A hydrophobic patch on the outside of a protein poses a double problem for a binder, which must cover the nonpolar side chains while accommodating the charges and backbone groups around them. The site considered here, on dihydrofolate reductase from the Parcubacteria group, is such a mixed surface: a strand and a helix carry aliphatic and aromatic residues, with more polar loops alongside.

The target sequence: MINIIVAMDENRVIGKRGRIPWHISDDIKRFKRLTMGHPVIMGRKTFESICSNLGKPLPGRTNVVVTRSHKYDAKPGCVIFHSLEKALLFVEHQQAFVIGGGEIYKQCLDRADRLYVTHVRDSFNGDTYFPKVDSQRWKLIEHEEHPKKHPKVKIPYAFATYARVF

The starting design, a 68-residue minibinder: MPLTNEERVDRLMDRFAEEAEHQYRSRGDAGAIELIRAGYDLAGLPPISDEELAELVRRAVRRARARR

Co-folded model of the target and the binder:
Amino acid sequence: MINIIVAMDENRVIGKRGRIPWHISDDIKRFKRLTMGHPVIMGRKTFESICSNLGKPLPGRTNVVVTRSHKYDAKPGCVIFHSLEKALLFVEHQQAFVIGGGEIYKQCLDRADRLYVTHVRDSFNGDTYFPKVDSQRWKLIEHEEHPKKHPKVKIPYAFATYARVF
Amino acid sequence: MPLTNEERVDRLMDRFAEEAEHQYRSRGDAGAIELIRAGYDLAGLPPISDEELAELVRRAVRRARARR
Repeated sequence: MINIIVAMDENRVIGKRGRIPWHISDDIKRFKRLTMGHPVIMGRKTFESICSNLGKPLPGRTNVVVTRSHKYDAKPGCVIFHSLEKALLFVEHQQAFVIGGGEIYKQCLDRADRLYVTHVRDSFNGDTYFPKVDSQRWKLIEHEEHPKKHPKVKIPYAFATYARVF
Repeated sequence: MPLTNEERVDRLMDRFAEEAEHQYRSRGDAGAIELIRAGYDLAGLPPISDEELAELVRRAVRRARARR
């Protein structure tokens, strides 16, 4: 089971210069709740950003890093593959979560069974985008809107789950 | 019939032998250890000592080399 988990704005922006342009604490909690105890698949830049922000790999999750760089060696707390195909094979019997970045999302979209999307109801300047999703291939199965009316919601957002239609 | 833990370990070694040897060549002991540790934990097997883990890594690498 291959799941994608992503937060994107109204223009599918997911990042700028390796950073998320917004802060939504409920999304951080949701990310943790959904991914905890599962393998997480990411590119090198995403792994480096996580380690920079946390001082360590994502705890309680098997950190699977995909990179073509053979100089990216001997990092404790992760398993490294030089092809996405080998990483997907490694987790084939698991509920795996693809967590970015943009190139990894692009390669995984046609293989994913579910999309866990946070729709950030605003527009940000960014340099990294989630690929366009074919609405004929994906069915909304869960939706939860978080409007600005709530006392602690500064940016409106929605949690949406999409299942692949076959 | 459910697999025993020994049978699950044997399947783990069989499944990851070639990748463990590849990781050993490219990243040394640390690469092979992280691969086998991750696979062992994902299989939901009982806690393992560092000594036992190191032996699993050696078994995986030997198995890959015997297949060549």

All structures here are computed models, and every change in binding is an estimate drawn from them that no experiment has checked.

At the outset, the binder's third helix lays Leu35, Ala38 and Leu42 across a patch that includes the target's Val79 and Phe81, on the strand, and Phe90, on the helix. The binder's first two helices supply polar contacts through Arg15, Glu19 and Gln23. Each mutant is made from the running best, initially this design, and is compared with it.

The first mutant swaps glutamate 34 to phenylalanine in the third helix, where the glutamate only grazes the target from Lys75 to Val79. Predicted affinity falls sharply, and the model finds no dependable placement for the binder. The glutamate's faint contacts do not explain so large an effect, though a bulky ring may be hard to fit beside the loop in this arrangement.

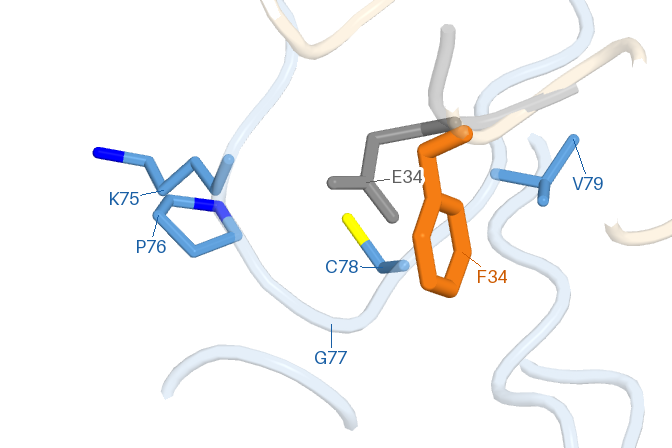
Glutamate 34 to phenylalanine, with the old side chain in gray, the new one in orange and target residues Lys75 to Val79 in blue. Only one of the repeated predictions is pictured each time, with dashes for its possible hydrogen bonds; the text goes by what most predictions agree on, which may be fewer bonds.

In the second helix, glutamate 19 to alanine replaces a side chain that rests on the target's Phe81 and forms a salt bridge with its Lys86. Predicted affinity falls steeply, leaving the binding mode uncertain. Alanine has neither the charge nor the reach of glutamate, so the swap probably removes both the ion pair and some cover for the ring.

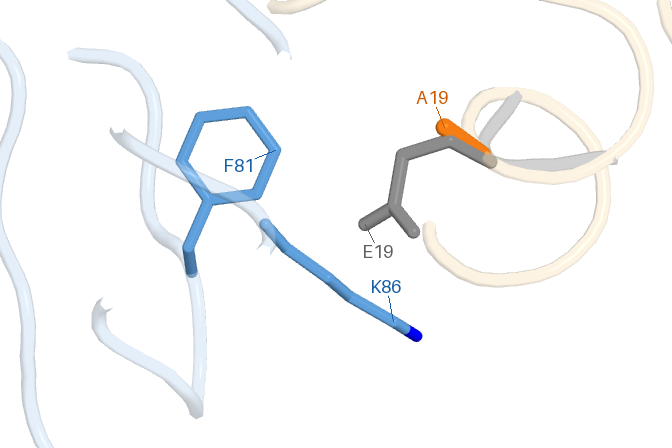
Glutamate 19 to alanine, laid onto the earlier pose beside the target's Phe81 and Lys86.

Three swaps in the same helix come together: histidine 22 to phenylalanine, serine 26 to alanine and arginine 27 to glutamate. His22 brushes the target's Lys86, Ser26 has no lasting contact, and Arg27 lies against the target's Ile80. Predicted affinity falls. Phe22 still only brushes Lys86 and Ala26 remains free, while Glu27 skims the target's Tyr72, Asp73 and Ala74. Lost packing on Ile80, or an acid brought near Asp73, could be responsible, but the three swaps cannot be separated.

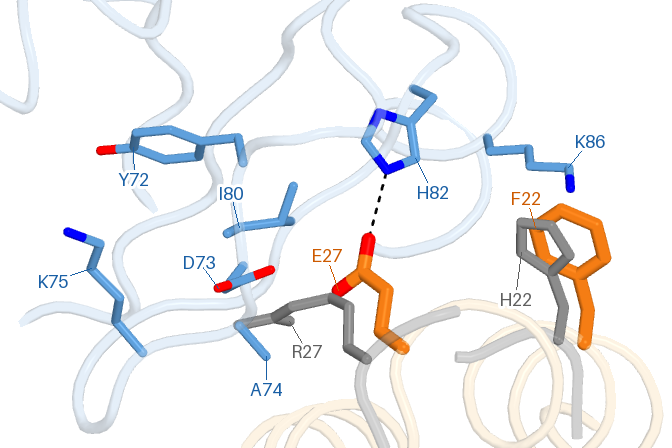
Arginine 27 to glutamate and histidine 22 to phenylalanine, near the target's Tyr72 to Lys75, Ile80, His82 and Lys86.

The next mutant combines phenylalanine 16 to methionine, glutamate 19 to arginine and leucine 35 to isoleucine. Phe16, in a binder loop, touches the target's Phe90; Glu19 meets its Phe81 and Lys86; and Leu35 covers its Val79, Phe81 and Phe90. There is a large fall in predicted affinity, and no reliable complex emerges. Arginine would put a positive charge beside Lys86, a plausible liability, although the other swaps also reshape the hydrophobic face.

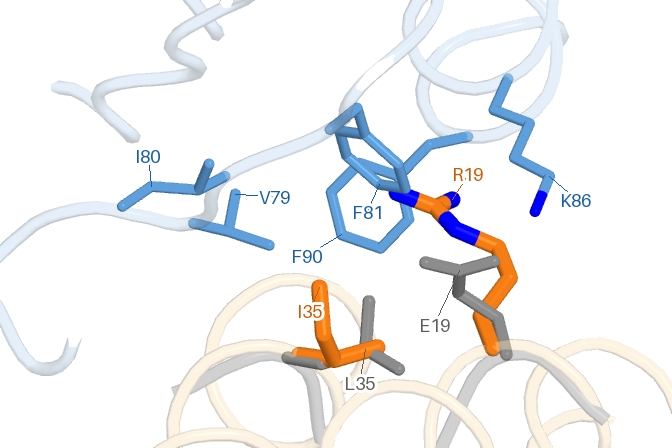
Glutamate 19 to arginine and leucine 35 to isoleucine, overlaid on the earlier pose with the target's Val79 to Phe81, Lys86 and Phe90.

Glycine 39 to asparagine adds a side chain where the third helix just reaches the target's Phe90. Predicted affinity falls far, and the binder's position becomes ill defined. Glycine may be what lets the helix approach so closely, whereas an amide would need both room and hydrogen-bond partners next to a nonpolar ring.

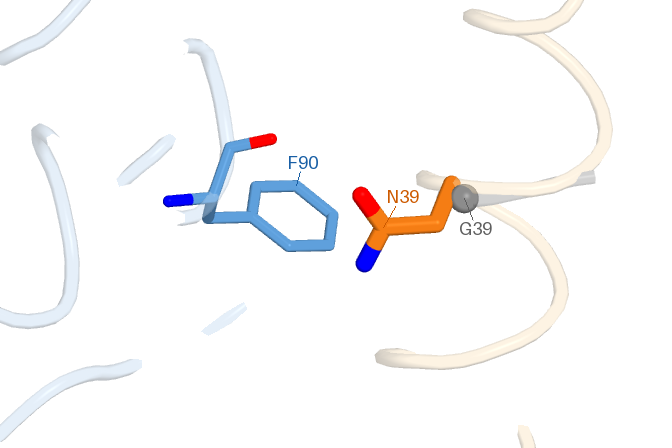
Glycine 39 to asparagine, laid onto the earlier pose next to the target's Phe90.

With glutamate 19 to valine, the partner of the target's Phe81 and Lys86 becomes a branched hydrocarbon. Predicted affinity falls sharply, with no settled binding geometry. Valine offers more nonpolar surface than alanine yet shares its fate, which suggests that this position depends on glutamate's charge, its length or both.

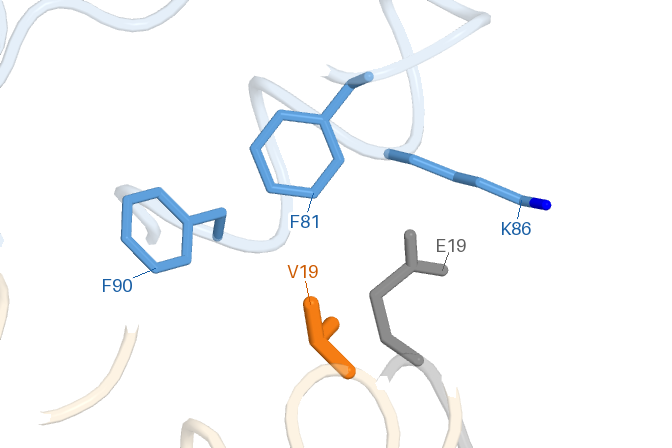
Glutamate 19 to valine, with the target's Phe81, Lys86 and Phe90.

Another mutant carries valine 9 to threonine, arginine 15 to leucine and arginine 27 to leucine. Val9 makes no regular contact, and Arg27 leans on the target's Ile80. Arg15 hydrogen-bonds to the target backbone at Leu89 and Phe90, pairs with Glu92 and rests against His93. Predicted affinity falls heavily, and the model cannot place the binder with confidence. Leucine can reproduce none of Arg15's polar bonds, a likely cost, but the swap at 27 may matter as much.

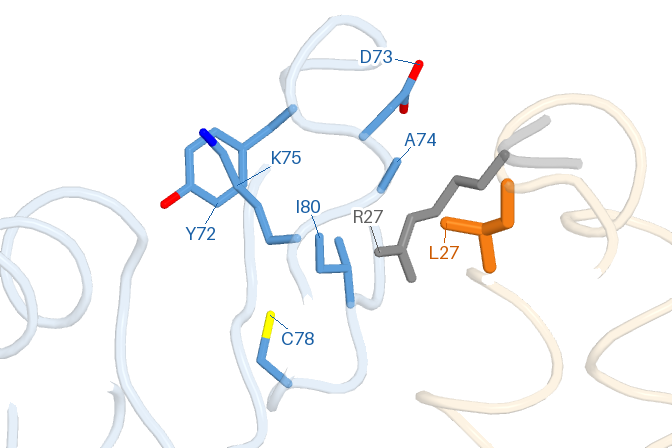
Arginine 27 to leucine, overlaid on the earlier pose near the target's Tyr72 to Lys75, Cys78 and Ile80.

Along the third helix, alanine 30 to glutamate accompanies alanine 38 to glycine and leucine 42 to phenylalanine. Ala30 grazes the target's Ala74, and Ala38 sits on its Val79 and Phe90. Leu42 nestles among the target's Pro39, Thr62, Phe90 and Gln94, with its backbone hydrogen-bonded to Gln94. The fall in predicted affinity is large, and the docking becomes unreliable. Glycine removes a packing methyl group and tends to loosen helices, while phenylalanine may overfill the leucine's niche; either could contribute.

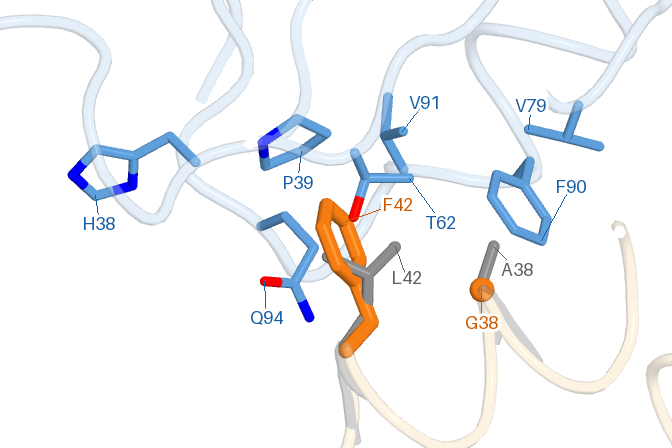
Leucine 42 to phenylalanine and alanine 38 to glycine, laid onto the earlier pose among target residues including Pro39, Thr62, Val79, Phe90 and Gln94.

Arginine 15 to lysine is joined by alanine 30 to glutamine and leucine 35 to isoleucine. On the target, the original residues respectively engage Leu89, Phe90, Glu92 and His93, skim Ala74, and cover Val79, Phe81 and Phe90. Predicted affinity falls steeply, and no trustworthy pose remains. Lysine keeps the charge but lacks arginine's spread of hydrogen-bond donors, and isoleucine keeps the volume but branches nearer the backbone. Side-chain shape may therefore matter, though no single swap can be blamed.

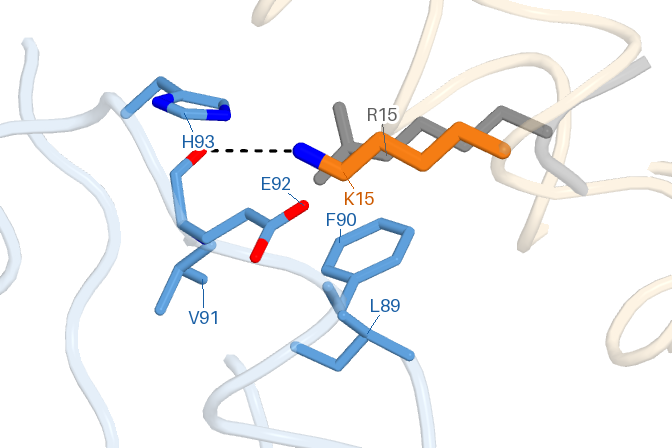
Arginine 15 to lysine, beside the target's Leu89 to His93.

Leucine 35 to phenylalanine changes only the residue lying over the target's Val79, Phe81 and Phe90. Predicted affinity rises sharply, and this mutant becomes the running best. Phe35 keeps the same partners, but the binder shifts, and its Phe16 gains packing against the target's Phe81, Lys86 and Leu89. In exchange, Arg15 gives up its hydrogen bonds to the target backbone, and Arg27 leaves the target's Ile80. A broad, flat ring probably suits this aromatic patch better than leucine does, and part of the gain may come from the reseating of Phe16.

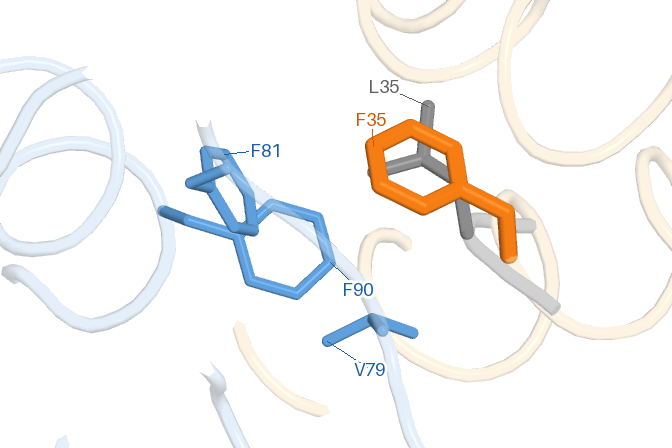
Leucine 35 to phenylalanine, against the target's Val79, Phe81 and Phe90.

On this background, glutamate 34 to phenylalanine removes a side chain that now rests on the target's Pro76 and hydrogen-bonds to the backbone of Gly77. Predicted affinity falls a long way, and the complex is no longer well defined. A phenyl ring cannot replace that hydrogen bond, but the same swap also fares badly in the starting design, so the bond is unlikely to be the whole explanation.

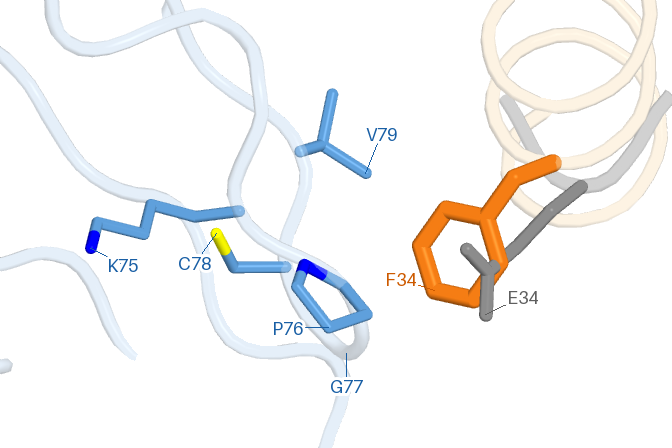
Glutamate 34 to phenylalanine, alongside the target's Lys75 to Val79.

The following mutant brings together glutamine 23 to histidine, glutamate 34 to phenylalanine and glutamate 51 to alanine. In the running best, Gln23 hydrogen-bonds to the target backbone at Cys78, Glu34 meets the target's Pro76 and Gly77, and Glu51, in the fourth helix, has no steady partner on the target. Predicted affinity rises, and all three swaps are carried forward with Phe35.

His23 lies against the target's Ala74, Val79 and Ile80 and hydrogen-bonds to the Ile80 backbone, while Phe34 covers the target's Gly77, Cys78 and Val79. Ala51 stays out of contact, and the binder's His22 loses its packing on the target's His70 and its hydrogen bond to His82. Phe34, so costly as a single swap, is thus accepted in company. Since it shares Val79 with His23, the two rings may fit the strand jointly, although the contribution of each swap is unresolved.

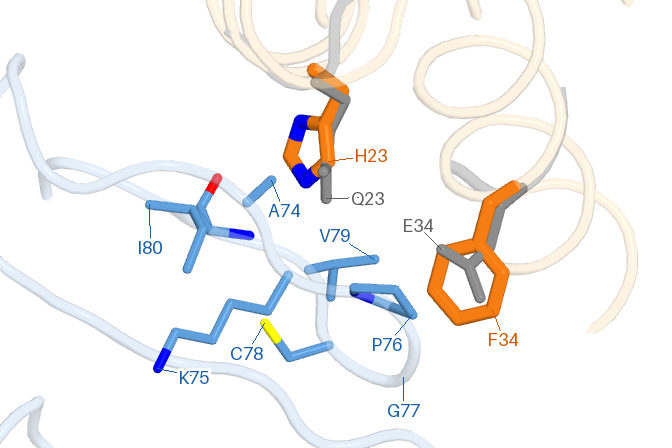
Glutamine 23 to histidine and glutamate 34 to phenylalanine, along the target's Ala74 to Ile80.

Arginine 27 to leucine alters a second-helix residue that by now lies on the target's Pro76. Predicted affinity falls sharply. Leu27 contacts the target's Ala74 instead. Arginine's long, polar-tipped chain may suit this loop better than a short hydrocarbon does, but the small change in contacts hardly accounts for the size of the loss.

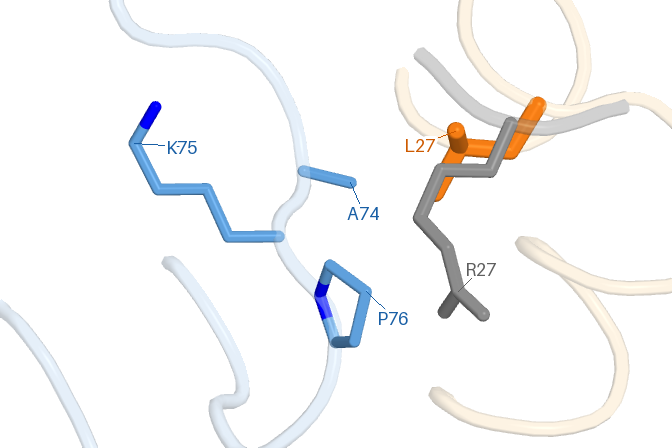
Arginine 27 to leucine, by the target's Ala74, Lys75 and Pro76.

Glutamate 6 to aspartate, valine 9 to threonine and methionine 13 to leucine all lie in the first helix, at positions without persistent target contact. Predicted affinity falls. The new residues are equally detached, and the binder's Arg27 gains packing on the target's Lys75. These contacts do not explain the result; aspartate's weaker preference for helices is one possible indirect cause.

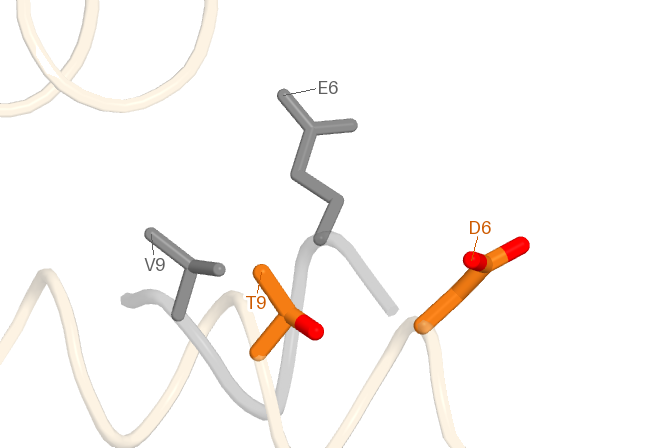
Glutamate 6 to aspartate and valine 9 to threonine, with the old binder laid onto the new pose and no target residue near enough to draw.

Methionine 13 to leucine next appears with arginine 15 to isoleucine and arginine 27 to leucine. Met13 is off the interface, Arg15 rests on the target's Leu89 and pairs with its Glu92, and Arg27 touches its Pro76. The result is a steep fall in predicted affinity. Leu13 stays clear, Ile15 meets the target's Phe81 and Leu89, and Leu27 meets its Ala74. The binder's Arg11 takes over the contacts with Leu89 and Glu92, and its Leu12 reaches the target's Phe90, but Phe16 loses Phe81, Lys86 and Leu89. Leu27, already costly alone, could explain much of the fall, and the displacement of Phe16 may add to it.

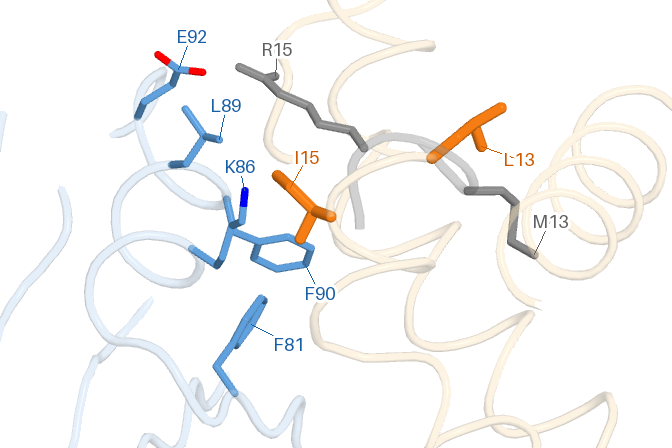
Arginine 15 to isoleucine and methionine 13 to leucine, with the target's Phe81, Lys86, Leu89, Phe90 and Glu92.

A related mutant has methionine 13 to leucine, arginine 15 to isoleucine and aspartate 41 to arginine. Met13 has no target partner, Arg15 holds the target's Leu89 and Glu92, and Asp41, in the third helix, lightly touches its Gln94. Here predicted affinity falls. Leu13 remains free, Ile15 lies against the target's Lys86 and Leu89 with a hydrogen bond from its own backbone to Lys86, and Arg41 hydrogen-bonds to the target's Thr62. The binder's Arg27 also spreads onto the target's Ala74 and Lys75. These additions may fail to repay the lost salt bridge to Glu92.

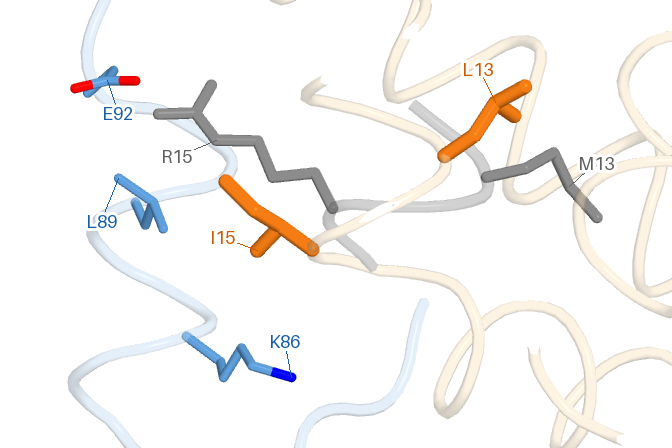
Arginine 15 to isoleucine and methionine 13 to leucine, near the target's Lys86, Leu89 and Glu92.

Histidine 23 to asparagine replaces the ring that contacts the target's Ala74, Val79 and Ile80 and bonds to the Ile80 backbone. Predicted affinity falls greatly. Asn23 only skims Ala74 and Ile80, and the hydrogen bond is gone. Both glutamine and histidine reach the target backbone from here, so asparagine is probably too short, besides offering less surface for packing.

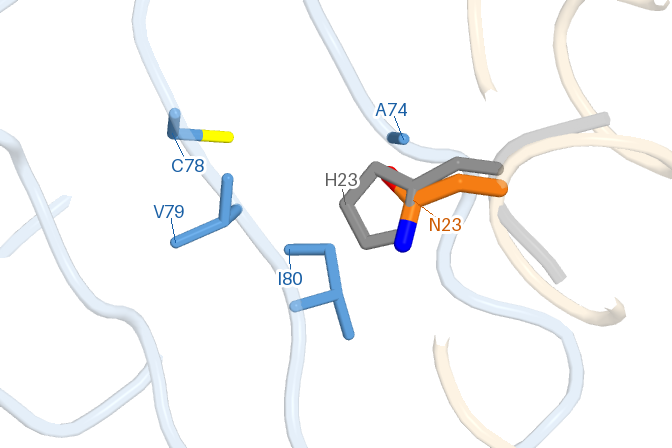
Histidine 23 to asparagine, with the target's Ala74, Cys78, Val79 and Ile80.

Arginine 15 to isoleucine, arginine 27 to leucine and aspartate 41 to arginine are also combined. On the target, Arg15 engages Leu89 and Glu92, Arg27 lies on Pro76, and Asp41 grazes Gln94. Predicted affinity falls sharply. Ile15 touches Leu89 and bonds through its backbone to the target's Lys86, Arg41 bonds to the target's Thr62, and the binder's Arg11 pairs with Glu92. Leu27 now spans the target's Ala74, Lys75 and Pro76. Every mutant containing Leu27 suffers a large predicted loss, even this one that keeps Pro76, which suggests that arginine contributes something beyond that contact.

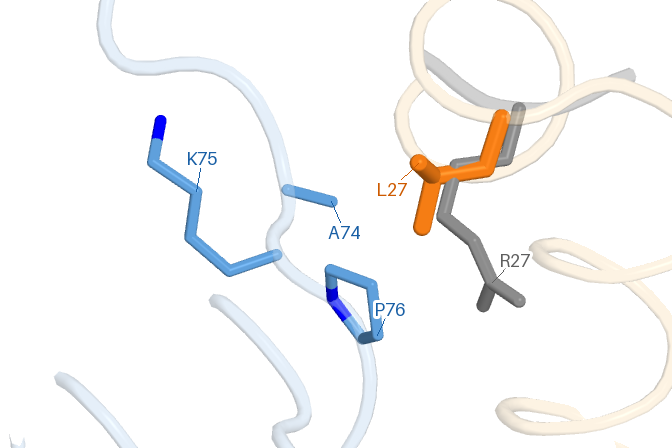
Arginine 27 to leucine, beside the target's Ala74 to Pro76.

The best design overall carries glutamine 23 to histidine, glutamate 34 to phenylalanine, leucine 35 to phenylalanine and glutamate 51 to alanine. Its predicted affinity is far above that of the start, and its interface is modeled with confidence.

Its sequence: MPLTNEERVDRLMDRFAEEAEHHYRSRGDAGAIFFIRAGYDLAGLPPISDAELAELVRRAVRRARARR

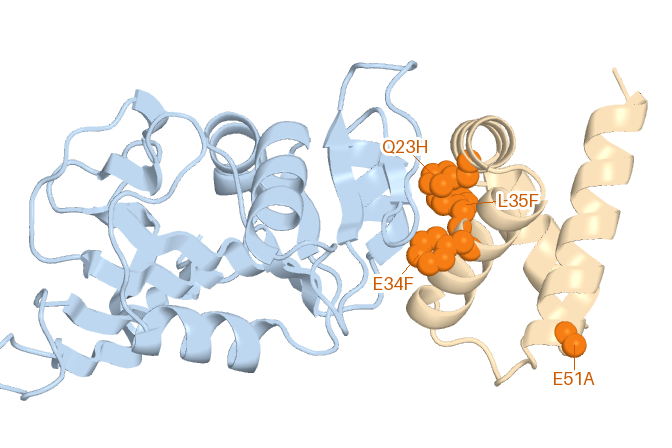
The whole final complex, with the target in pale blue, the binder in pale orange and the side chains that differ from the start as orange spheres.

Against this target, the predictions favor an aromatic center: binder Phe35 over the target's Val79, Phe81 and Phe90, with Phe16 extending the cover to Lys86 and Leu89. Further along the third helix they favor keeping glycine at 39 and, on the weaker evidence of combined swaps, alanine at 38 and leucine at 42. At the target's strand they favor histidine at 23, which both packs and reaches the backbone. Phenylalanine at 34 is supported only together with His23 and Ala51.

Around that center, the predictions favor long, charged binder side chains: Glu19 for the target's Lys86, Arg27 beside its Pro76 loop and, less certainly, Arg15 for its Glu92. They argue against short nonpolar replacements at these positions, against asparagine at 23 or 39, and against assuming that residues outside the interface can be changed at no cost.